Client: The target is a toxin from Enterobacterales, and the binder is an antibody Fv.

Target sequence: MYKLSELADEDIYNIASYTIRHFGVTQAKLYHENLAKVFELLAKNPELGAECNWICSDIRRFQYKKHGIYYITLSNDILISRVLHQSIDIDVQDFPEHE

Starting design: VH: QVQLQESGPGLVKPSQTLSLTCSFSGFSLSTSLVGVGWIRQPSGKGLEWLAYIEYNDDKHYNPSLKSRLTISKDTSKNQVSLKITSVTAADTAVYFCARTSWEFYAYWGQGTLVTVSS VL: DIQMTQSTSSLSASVGDRVTITCRASQRVTSFLAWYQQKPGKAVKLLIYFGKLLESGVPSRFSGSGSGTDYTLTISSLQQEDFATYFCQQTNSYPWTFGQGTKLEIK

The predicted pose of the binder on its target:
Amino acid sequence: MYKLSELADEDIYNIASYTIRHFGVTQAKLYHENLAKVFELLAKNPELGAECNWICSDIRRFQYKKHGIYYITLSNDILISRVLHQSIDIDVQDFPEHE
Amino acid sequence: QVQLQESGPGLVKPSQTLSLTCSFSGFSLSTSLVGVGWIRQPSGKGLEWLAYIEYNDDKHYNPSLKSRLTISKDTSKNQVSLKITSVTAADTAVYFCARTSWEFYAYWGQGTLVTVSS
Amino acid sequence: DIQMTQSTSSLSASVGDRVTITCRASQRVTSFLAWYQQKPGKAVKLLIYFGKLLESGVPSRFSGSGSGTDYTLTISSLQQEDFATYFCQQTNSYPWTFGQGTKLEIK
């Protein structure tokens, strides 16, 4: 199972808004559905993402299309921390705390 | 059912342009987050990745052949095309087109043989 | 460019054998690794994706393992229909690259 942080929810909303504006509703729905499949894949296989400990302790990153999916492993699931466009400067981004 | 089929000239003379077409069914590049690529295999040799075009028209080329390669799509016809300019005998191969799933080639055509001979 | 190396170009084995085929990447590929099967006169078939996940319709005797740079394909009990050439491929970075292939011959 996977959970979304508040920041990840905003990221996904912004991706959907951008995709609707530039590519239409059909493409946005398809991308949203595929993101959910990616989150399920990562929940079942948390090791697929590369470790990114320089960002936060225990965070991993998985590239999907134009976006990096950042997540941490919880006891029984994963928390999707951020979903950021590959061109975004990671150093200026906030990541949610998980304590 | 996803299906892909290559078509090409069979025989091409050196220095000419090789044109290949991949016709596919069971998906569309306008409504699927996938891509179609070209891979070739000279007789008795391994697979060589040539080019890949994504649903959003992003294009990627093998840098060793990039100046000679052009990949394009016609979404309305469900076709992807590859052109290779200035061919030589080294371009003799079976040419495959394939569609991705999860960035891996999950569906392949049967391949088409192209021979470059004078 | 990431070079994929399959050190064994040809293997011979008998029906029922456990067979292991190896693939090494020149740089880490972070699980963006696939295994393909090629038989003469047939379309190339995806067997394993993300290094270890079995493609739908592939028999469970096929498995993948490894991480980073070293990956293996295992056939737990070789069948007559497994005579083929096997390729690894990385999709971590462009250009996407294949290993040279390993031809599996069944006696």
């Amino acid at each position: 199972m996977y959970k979304l942080s508040e920041l990840a929810d905003e990221d996904i909303y912004n991706i959907a808004s951008y995709t609707i504006r530039h590519f239409g509703v059909t493409q946005a729905k398809l991308y949203h559905e595929n993101l959910a499949k990616v989150f399920e894949l990562l929940a079942k296989n948390p090791e697929l993402g590369a470790e990114c400990n320089w960002i936060c302790s225990d965070i991993r990153r998985f590239q999907y299309k134009k976006h990096g999916i950042y997540y941490i492993t919880l006891s029984n699931d994963i928390l999707i921390s951020r979903v950021l466009h590959q061109s975004i400067d990671i150093d200026v981004q906030d990541f949610p705390e998980h304590e | 059912q996803v299906q892909l089929q290559e078509s090409g000239p069979g025989l091409v003379k050196p220095s000419q342009t090789l044109s290949l077409t991949c016709s596919f069914s069971g998906f569309s590049l306008s409504t699927s987050l996938v891509g179609v690529g070209w891979i070739r295999q000279p007789s008795g040799k391994g697979l060589e990745w040539l080019a890949y075009i994504e649903y959003n028209d992003d294009k990627h080329y093998n840098p060793s052949l990039k100046s000679r390669l052009t990949i394009s799509k016609d979404t309305s016809k469900n076709q992807v095309s590859l052109k290779i300019t200035s061919v030589t005998a080294a371009d003799t191969a079976v040419y495959f087109c394939a569609r991705t799933s999860w960035e891996f080639y999950a569906y392949w055509g049967q391949g088409t043989l192209v021979t470059v001979s004078s | 460019d990431i070079q994929m190396t399959q050190s064994t170009s040809s293997l011979s084995a008998s029906v029922g054998d456990r067979v292991t085929i190896t693939c090494r990447a020149s740089q880490r590929v972070t699980s963006f690794l696939a295994w393909y099967q090629q038989k003469p006169g047939k379309a190339v078939k995806l067997l394993i994706y993300f290094g270890k996940l079995l493609e739908s319709g592939v028999p469970s005797r096929f498995s993948g393992s490894g991480s980073g740079t070293d990956y293996t394909l295992t056939i737990s009990s070789l069948q007559q229909e497994d005579f083929a050439t096997y390729f690894c491929q990385q999709t971590n970075s462009y250009p996407w690259t294949f290993g040279q292939g390993t031809k599996l011959e069944i006696k």

How does this design sit on the toxin?

Consultant: All structures and outcomes here come from computation, not experiment. Binder residues carry HC for heavy chain or LC for light chain, and unprefixed residues are the target's. Numbering runs sequentially along each chain.

HC L33 rests against L30 and Y31 on a helical face, and HC W102 lies against K37, V38 and L41. LC F50 covers L41, L48 and F62, LC F32 also meets F62, and LC T30 sits against A50. Salt bridges join HC D58 to K66, HC E103 to K65 and LC K52 to E47. The backbones of HC S30 and HC L33 hydrogen-bond to Q27 and K65, respectively.

Client: How does the first candidate, HC S32W in CDR-H1, fare?

Consultant: Computed binding goes down sharply. The serine only grazes L30, and with tryptophan the complex has no reliable placement. There is probably too little room beside the helix for so large a ring.

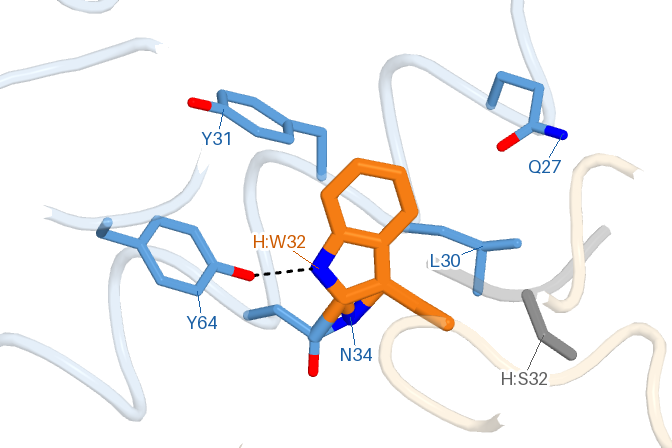
HC S32W beside target Q27, L30, Y31, N34 and Y64, with the old side chain gray, the new one orange and target residues blue. These views use one predicted model apiece and draw its polar contacts as dashes; the discussion ignores those that don't recur across predictions.

Client: What about HC D58H in CDR-H2?

Consultant: It underperforms the starting design in silico. Aspartate forms a salt bridge with K66, which a mostly neutral histidine is unlikely to preserve, although its own contacts are uncertain.

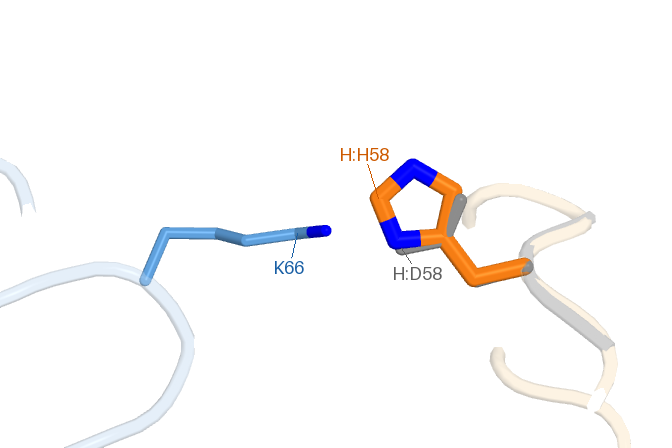
HC D58H near target K66, laid onto the earlier design's pose.

Client: And HC L33D/LC F50Y, in CDR-H1 and CDR-L2?

Consultant: The pair is predicted to impair binding. Both original residues lie on hydrophobic surface, the leucine at L30 and Y31, the phenylalanine at L41, L48 and F62. Burying a charge or a hydroxyl there could be costly, but the new arrangement is unclear, and neither replacement can be blamed alone.

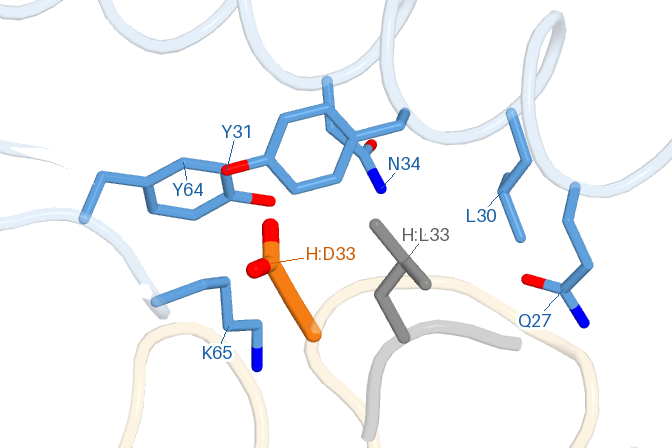
HC L33D near target L30, Y31, N34 and K65, laid onto the earlier design's pose.

Client: What does HC Y55H do in CDR-H2?

Consultant: It sends computed binding far down. The tyrosine makes only light contact with Q27, and the histidine candidate cannot be placed with confidence. That light contact does not explain so large a loss.

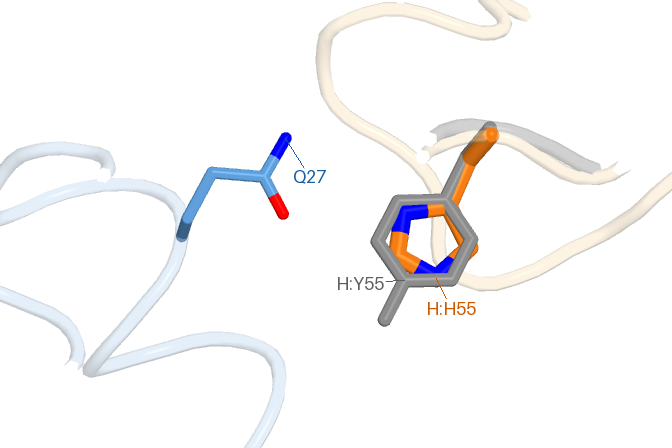
HC Y55H near target Q27, overlaid on the earlier design's pose.

Client: How about HC D58P/LC L53F, in the second CDR of each chain?

Consultant: This candidate underperforms badly in silico, and its pose is uncertain. Proline removes the charge facing K66 and constrains the backbone, while phenylalanine adds bulk where leucine just reaches L41 and N45. Either or both could be responsible.

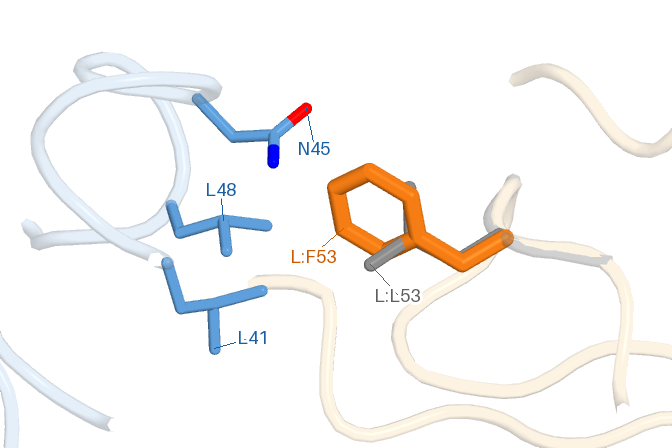
LC L53F near target L41, N45 and L48, overlaid on the earlier design's pose.

Client: What happens with HC S32D?

Consultant: Computed binding goes down, though less than with tryptophan. The aspartate's contacts are unresolved, but it puts a charge where serine brushes the hydrophobic L30. Together, the two replacements suggest a preference for something small and neutral.

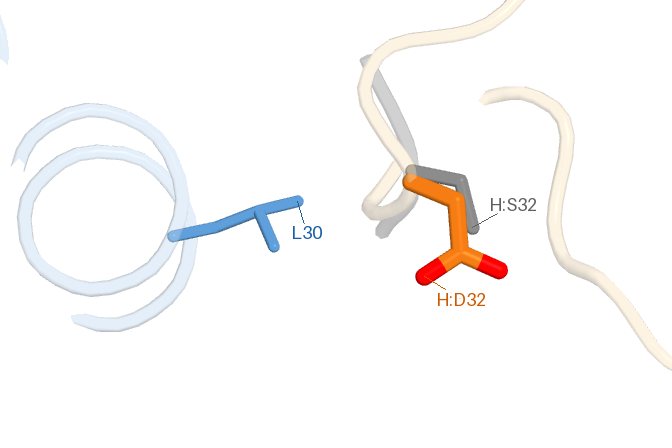
HC S32D near target L30, laid onto the earlier design's pose.

Client: And HC T31F/HC E103W, in CDR-H1 and CDR-H3?

Consultant: They are predicted to impair binding severely. The threonine skims Q27 and L30, and the glutamate pairs with K65. No dependable pose emerges with the aromatic rings, so crowding and the lost charge remain possible causes that cannot be separated.

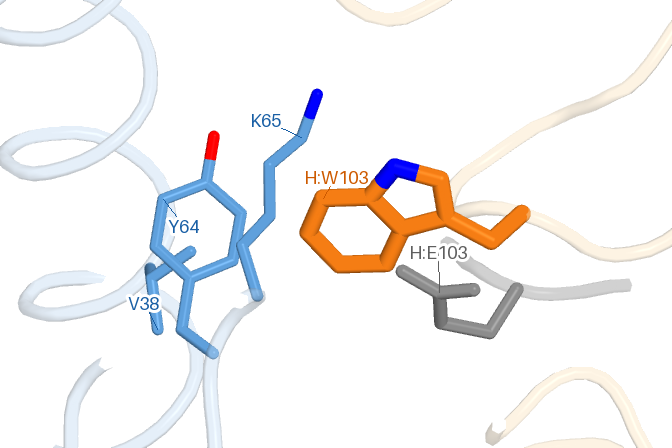
HC E103W with target V38, Y64 and K65.

Client: What is the result for HC W102D in CDR-H3?

Consultant: Computed binding goes down steeply. Tryptophan spreads across K37, V38 and L41, and the aspartate candidate has no well-defined fit. A short, charged side chain presumably cannot replace that broad nonpolar surface, even with a lysine nearby.

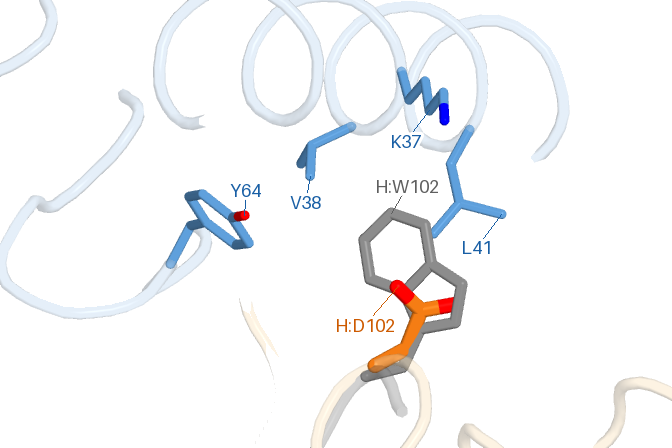
HC W102D with target K37, V38, L41 and Y64.

Client: What about LC T30D in CDR-L1?

Consultant: It outperforms the starting design in silico and is carried forward as the best design so far. Threonine sits against A50, whereas aspartate only brushes L48 and A50, so the contacts do not account for the gain.

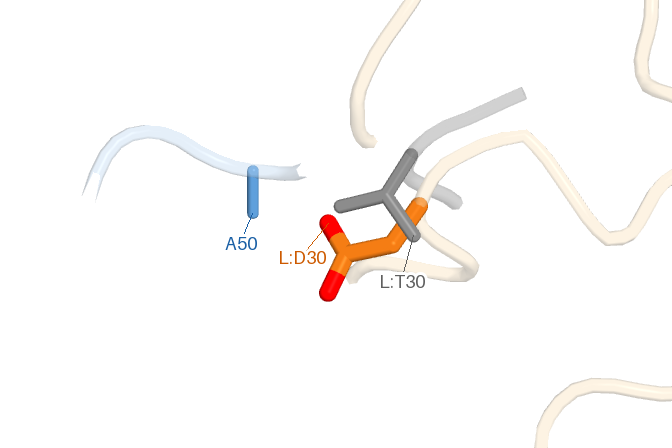
LC T30D with target A50.

Client: And LC F32Q in the same loop?

Consultant: Computed binding is about level with the best design so far, and the phenylalanine stays. Its ring lies against F62 and Q63 in that design, while glutamine hardly reaches them. This packing appears to contribute little.

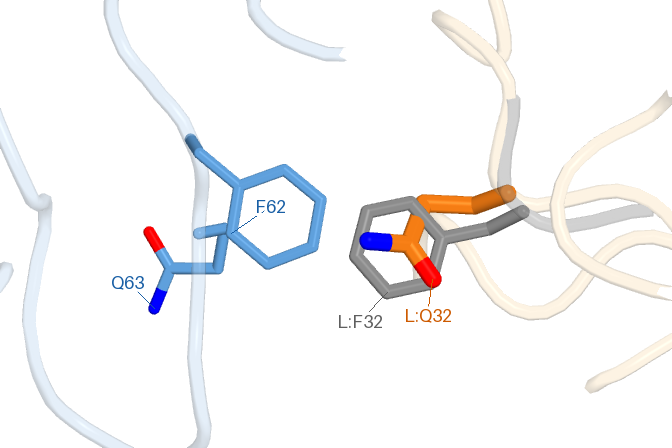
LC F32Q with target F62 and Q63.

Client: How does HC D58T fare?

Consultant: It underperforms by a wide margin in silico. The pose is doubtful, but threonine has no charge to offer K66. Every candidate that removes this aspartate does worse, which points to the salt bridge as important.

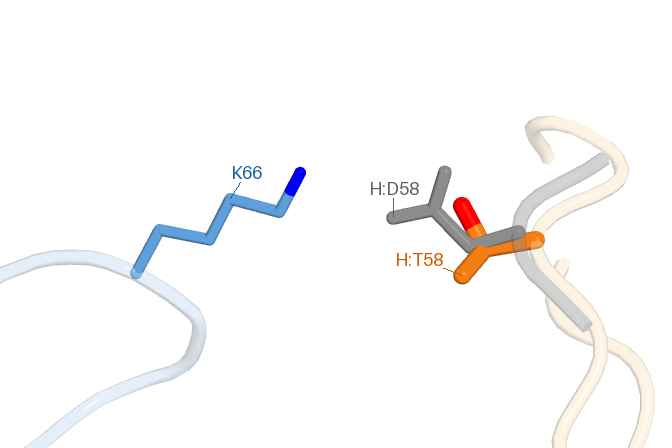
HC D58T with target K66.

Client: What does LC K52N do in CDR-L2?

Consultant: It is predicted to impair binding greatly. Lysine lies along E47 and forms a salt bridge with it. Asparagine, whose placement is uncertain, probably lacks the reach as well as the charge for that pairing.

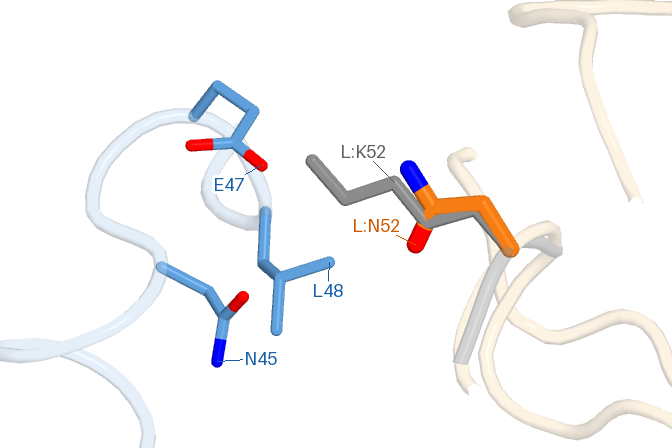
LC K52N near target N45, E47 and L48, laid onto the earlier design's pose.

Client: What happens with HC N56D in CDR-H2?

Consultant: Computed binding goes up, so it joins LC T30D in the best design so far. Asparagine has no consistent target contact, while aspartate just reaches K66. Extra negative charge near that lysine plausibly helps, although no new salt bridge is modelled.

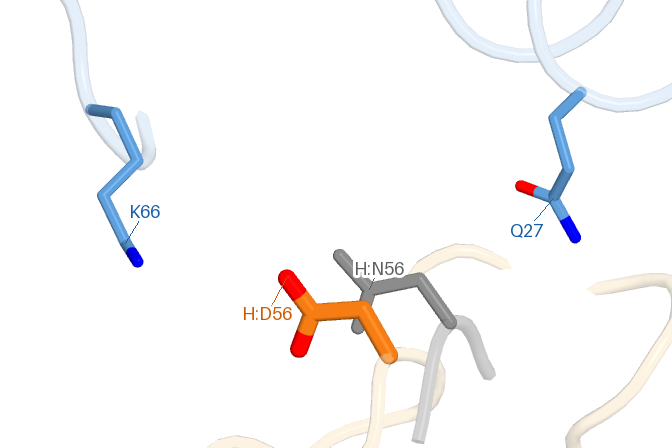
HC N56D with target Q27 and K66.

Client: And LC K52H?

Consultant: In silico, it underperforms heavily. Histidine still lies against E47, but a hydrogen bond takes the place of the salt bridge. Elsewhere, HC E103 loses its bridge to K65 and LC S31 its packing against L48. As with asparagine, the likely lesson is that polarity cannot substitute for positive charge here.

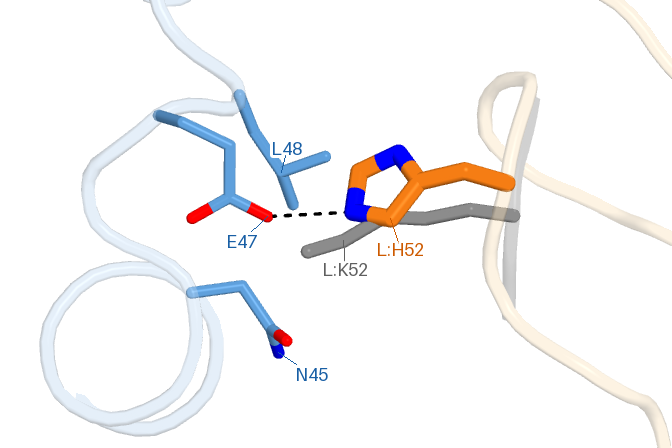
LC K52H with target N45, E47 and L48.

Client: How about HC L33F/LC L53P?

Consultant: Computed binding goes a long way down. In the best design so far, HC L33 nestles against L30, Y31 and N34, and LC L53 skims L41, N45 and L48. The ring might crowd the helix, or proline might distort CDR-L2, but there is no trustworthy pose to show which.

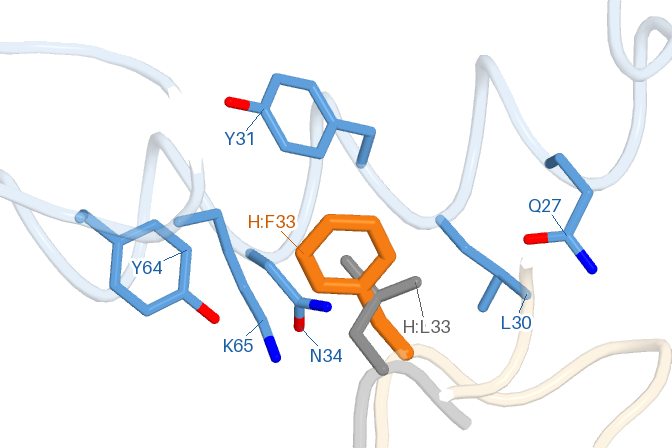
HC L33F with target L30, Y31, N34 and K65.

Client: What is the result for HC S30R in CDR-H1?

Consultant: Predicted binding is essentially unchanged, and serine is retained. Its backbone hydrogen bond to Q27 gives way to a glancing contact, suggesting that the bond is dispensable and that arginine finds room without adding much.

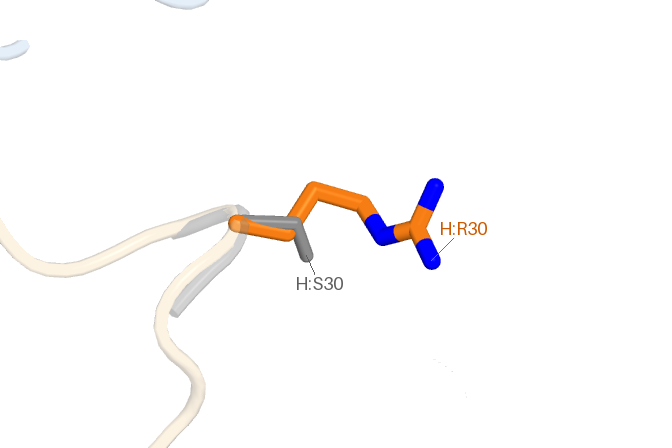
HC S30R, with no target residue close enough to be drawn.

Client: What about LC L53T?

Consultant: It is predicted to impair binding markedly. Leucine touches L41, N45 and L48 only lightly, and threonine's contacts cannot be assigned, so the size of the loss is unexplained. Leucine's shape and hydrophobicity may suit this spot, which would also fit the paired phenylalanine and proline candidates.

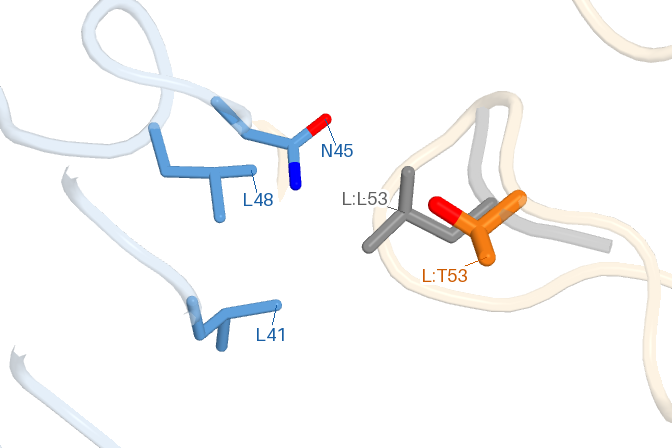
LC L53T with target L41, N45 and L48.

Client: And HC L33Q/HC E103D?

Consultant: This pair outperforms the best design so far in silico, and both replacements are kept. Glutamine retains leucine's packing against L30 and Y31 and the backbone hydrogen bond to K65. It adds hydrogen bonds to the backbones of Q27 and Y31 and the side chains of Q27 and N34. Meanwhile, the shorter HC D103 loses the salt bridge and only grazes K65. The new hydrogen bonds plausibly outweigh that loss, but neither replacement appears alone, so the credit belongs to the pair.

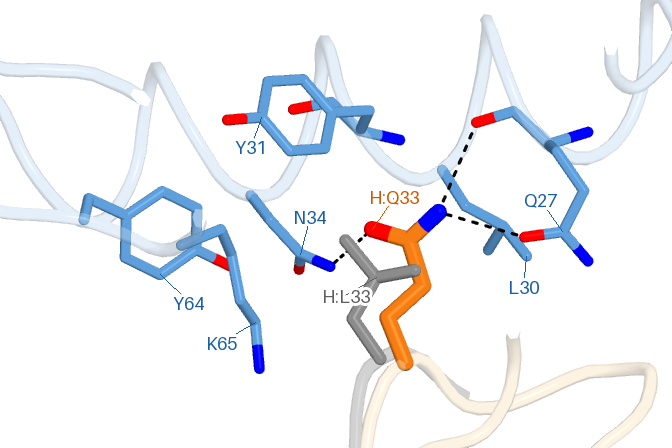
HC L33Q with target Q27, L30, Y31, N34 and K65.

Client: Which design is best overall?

Consultant: The one carrying HC L33Q/HC N56D/HC E103D/LC T30D. It far outperforms the start in silico, and its interface is predicted with confidence.

Final design: VH: QVQLQESGPGLVKPSQTLSLTCSFSGFSLSTSQVGVGWIRQPSGKGLEWLAYIEYDDDKHYNPSLKSRLTISKDTSKNQVSLKITSVTAADTAVYFCARTSWDFYAYWGQGTLVTVSS VL: DIQMTQSTSSLSASVGDRVTITCRASQRVDSFLAWYQQKPGKAVKLLIYFGKLLESGVPSRFSGSGSGTDYTLTISSLQQEDFATYFCQQTNSYPWTFGQGTKLEIK

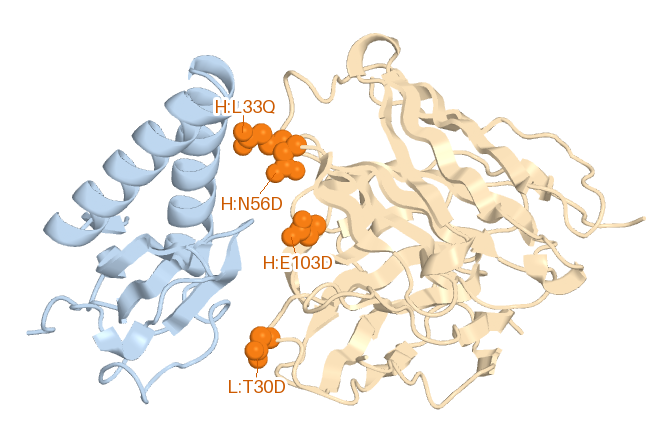
The whole final complex, with the target pale blue, the binder pale orange and side chains that differ from the start as orange spheres.

Client: So what does this target want from a binder?

Consultant: The predictions favor hydrophobic packing flanked by matched charges. That means tryptophan at HC 102 over K37, V38 and L41, aspartate at HC 58 for K66, and lysine at LC 52 for E47. Aspartates at HC 56 and LC 30 add to computed binding. LC F50 covers L41, L48 and F62, and glutamine at HC 33, alongside HC D103, combines packing with hydrogen bonds to the helix, though their separate contributions are unknown.

They also favor keeping a small, neutral residue at HC 32, tyrosine at HC 55 and leucine at LC 53, however modest their starting contacts look. HC 30 and LC 32 appear more tolerant. The changes to avoid are removing the charge at HC 58 or LC 52, trading the HC 102 ring for a short acid, and putting bulk or negative charge at HC 32.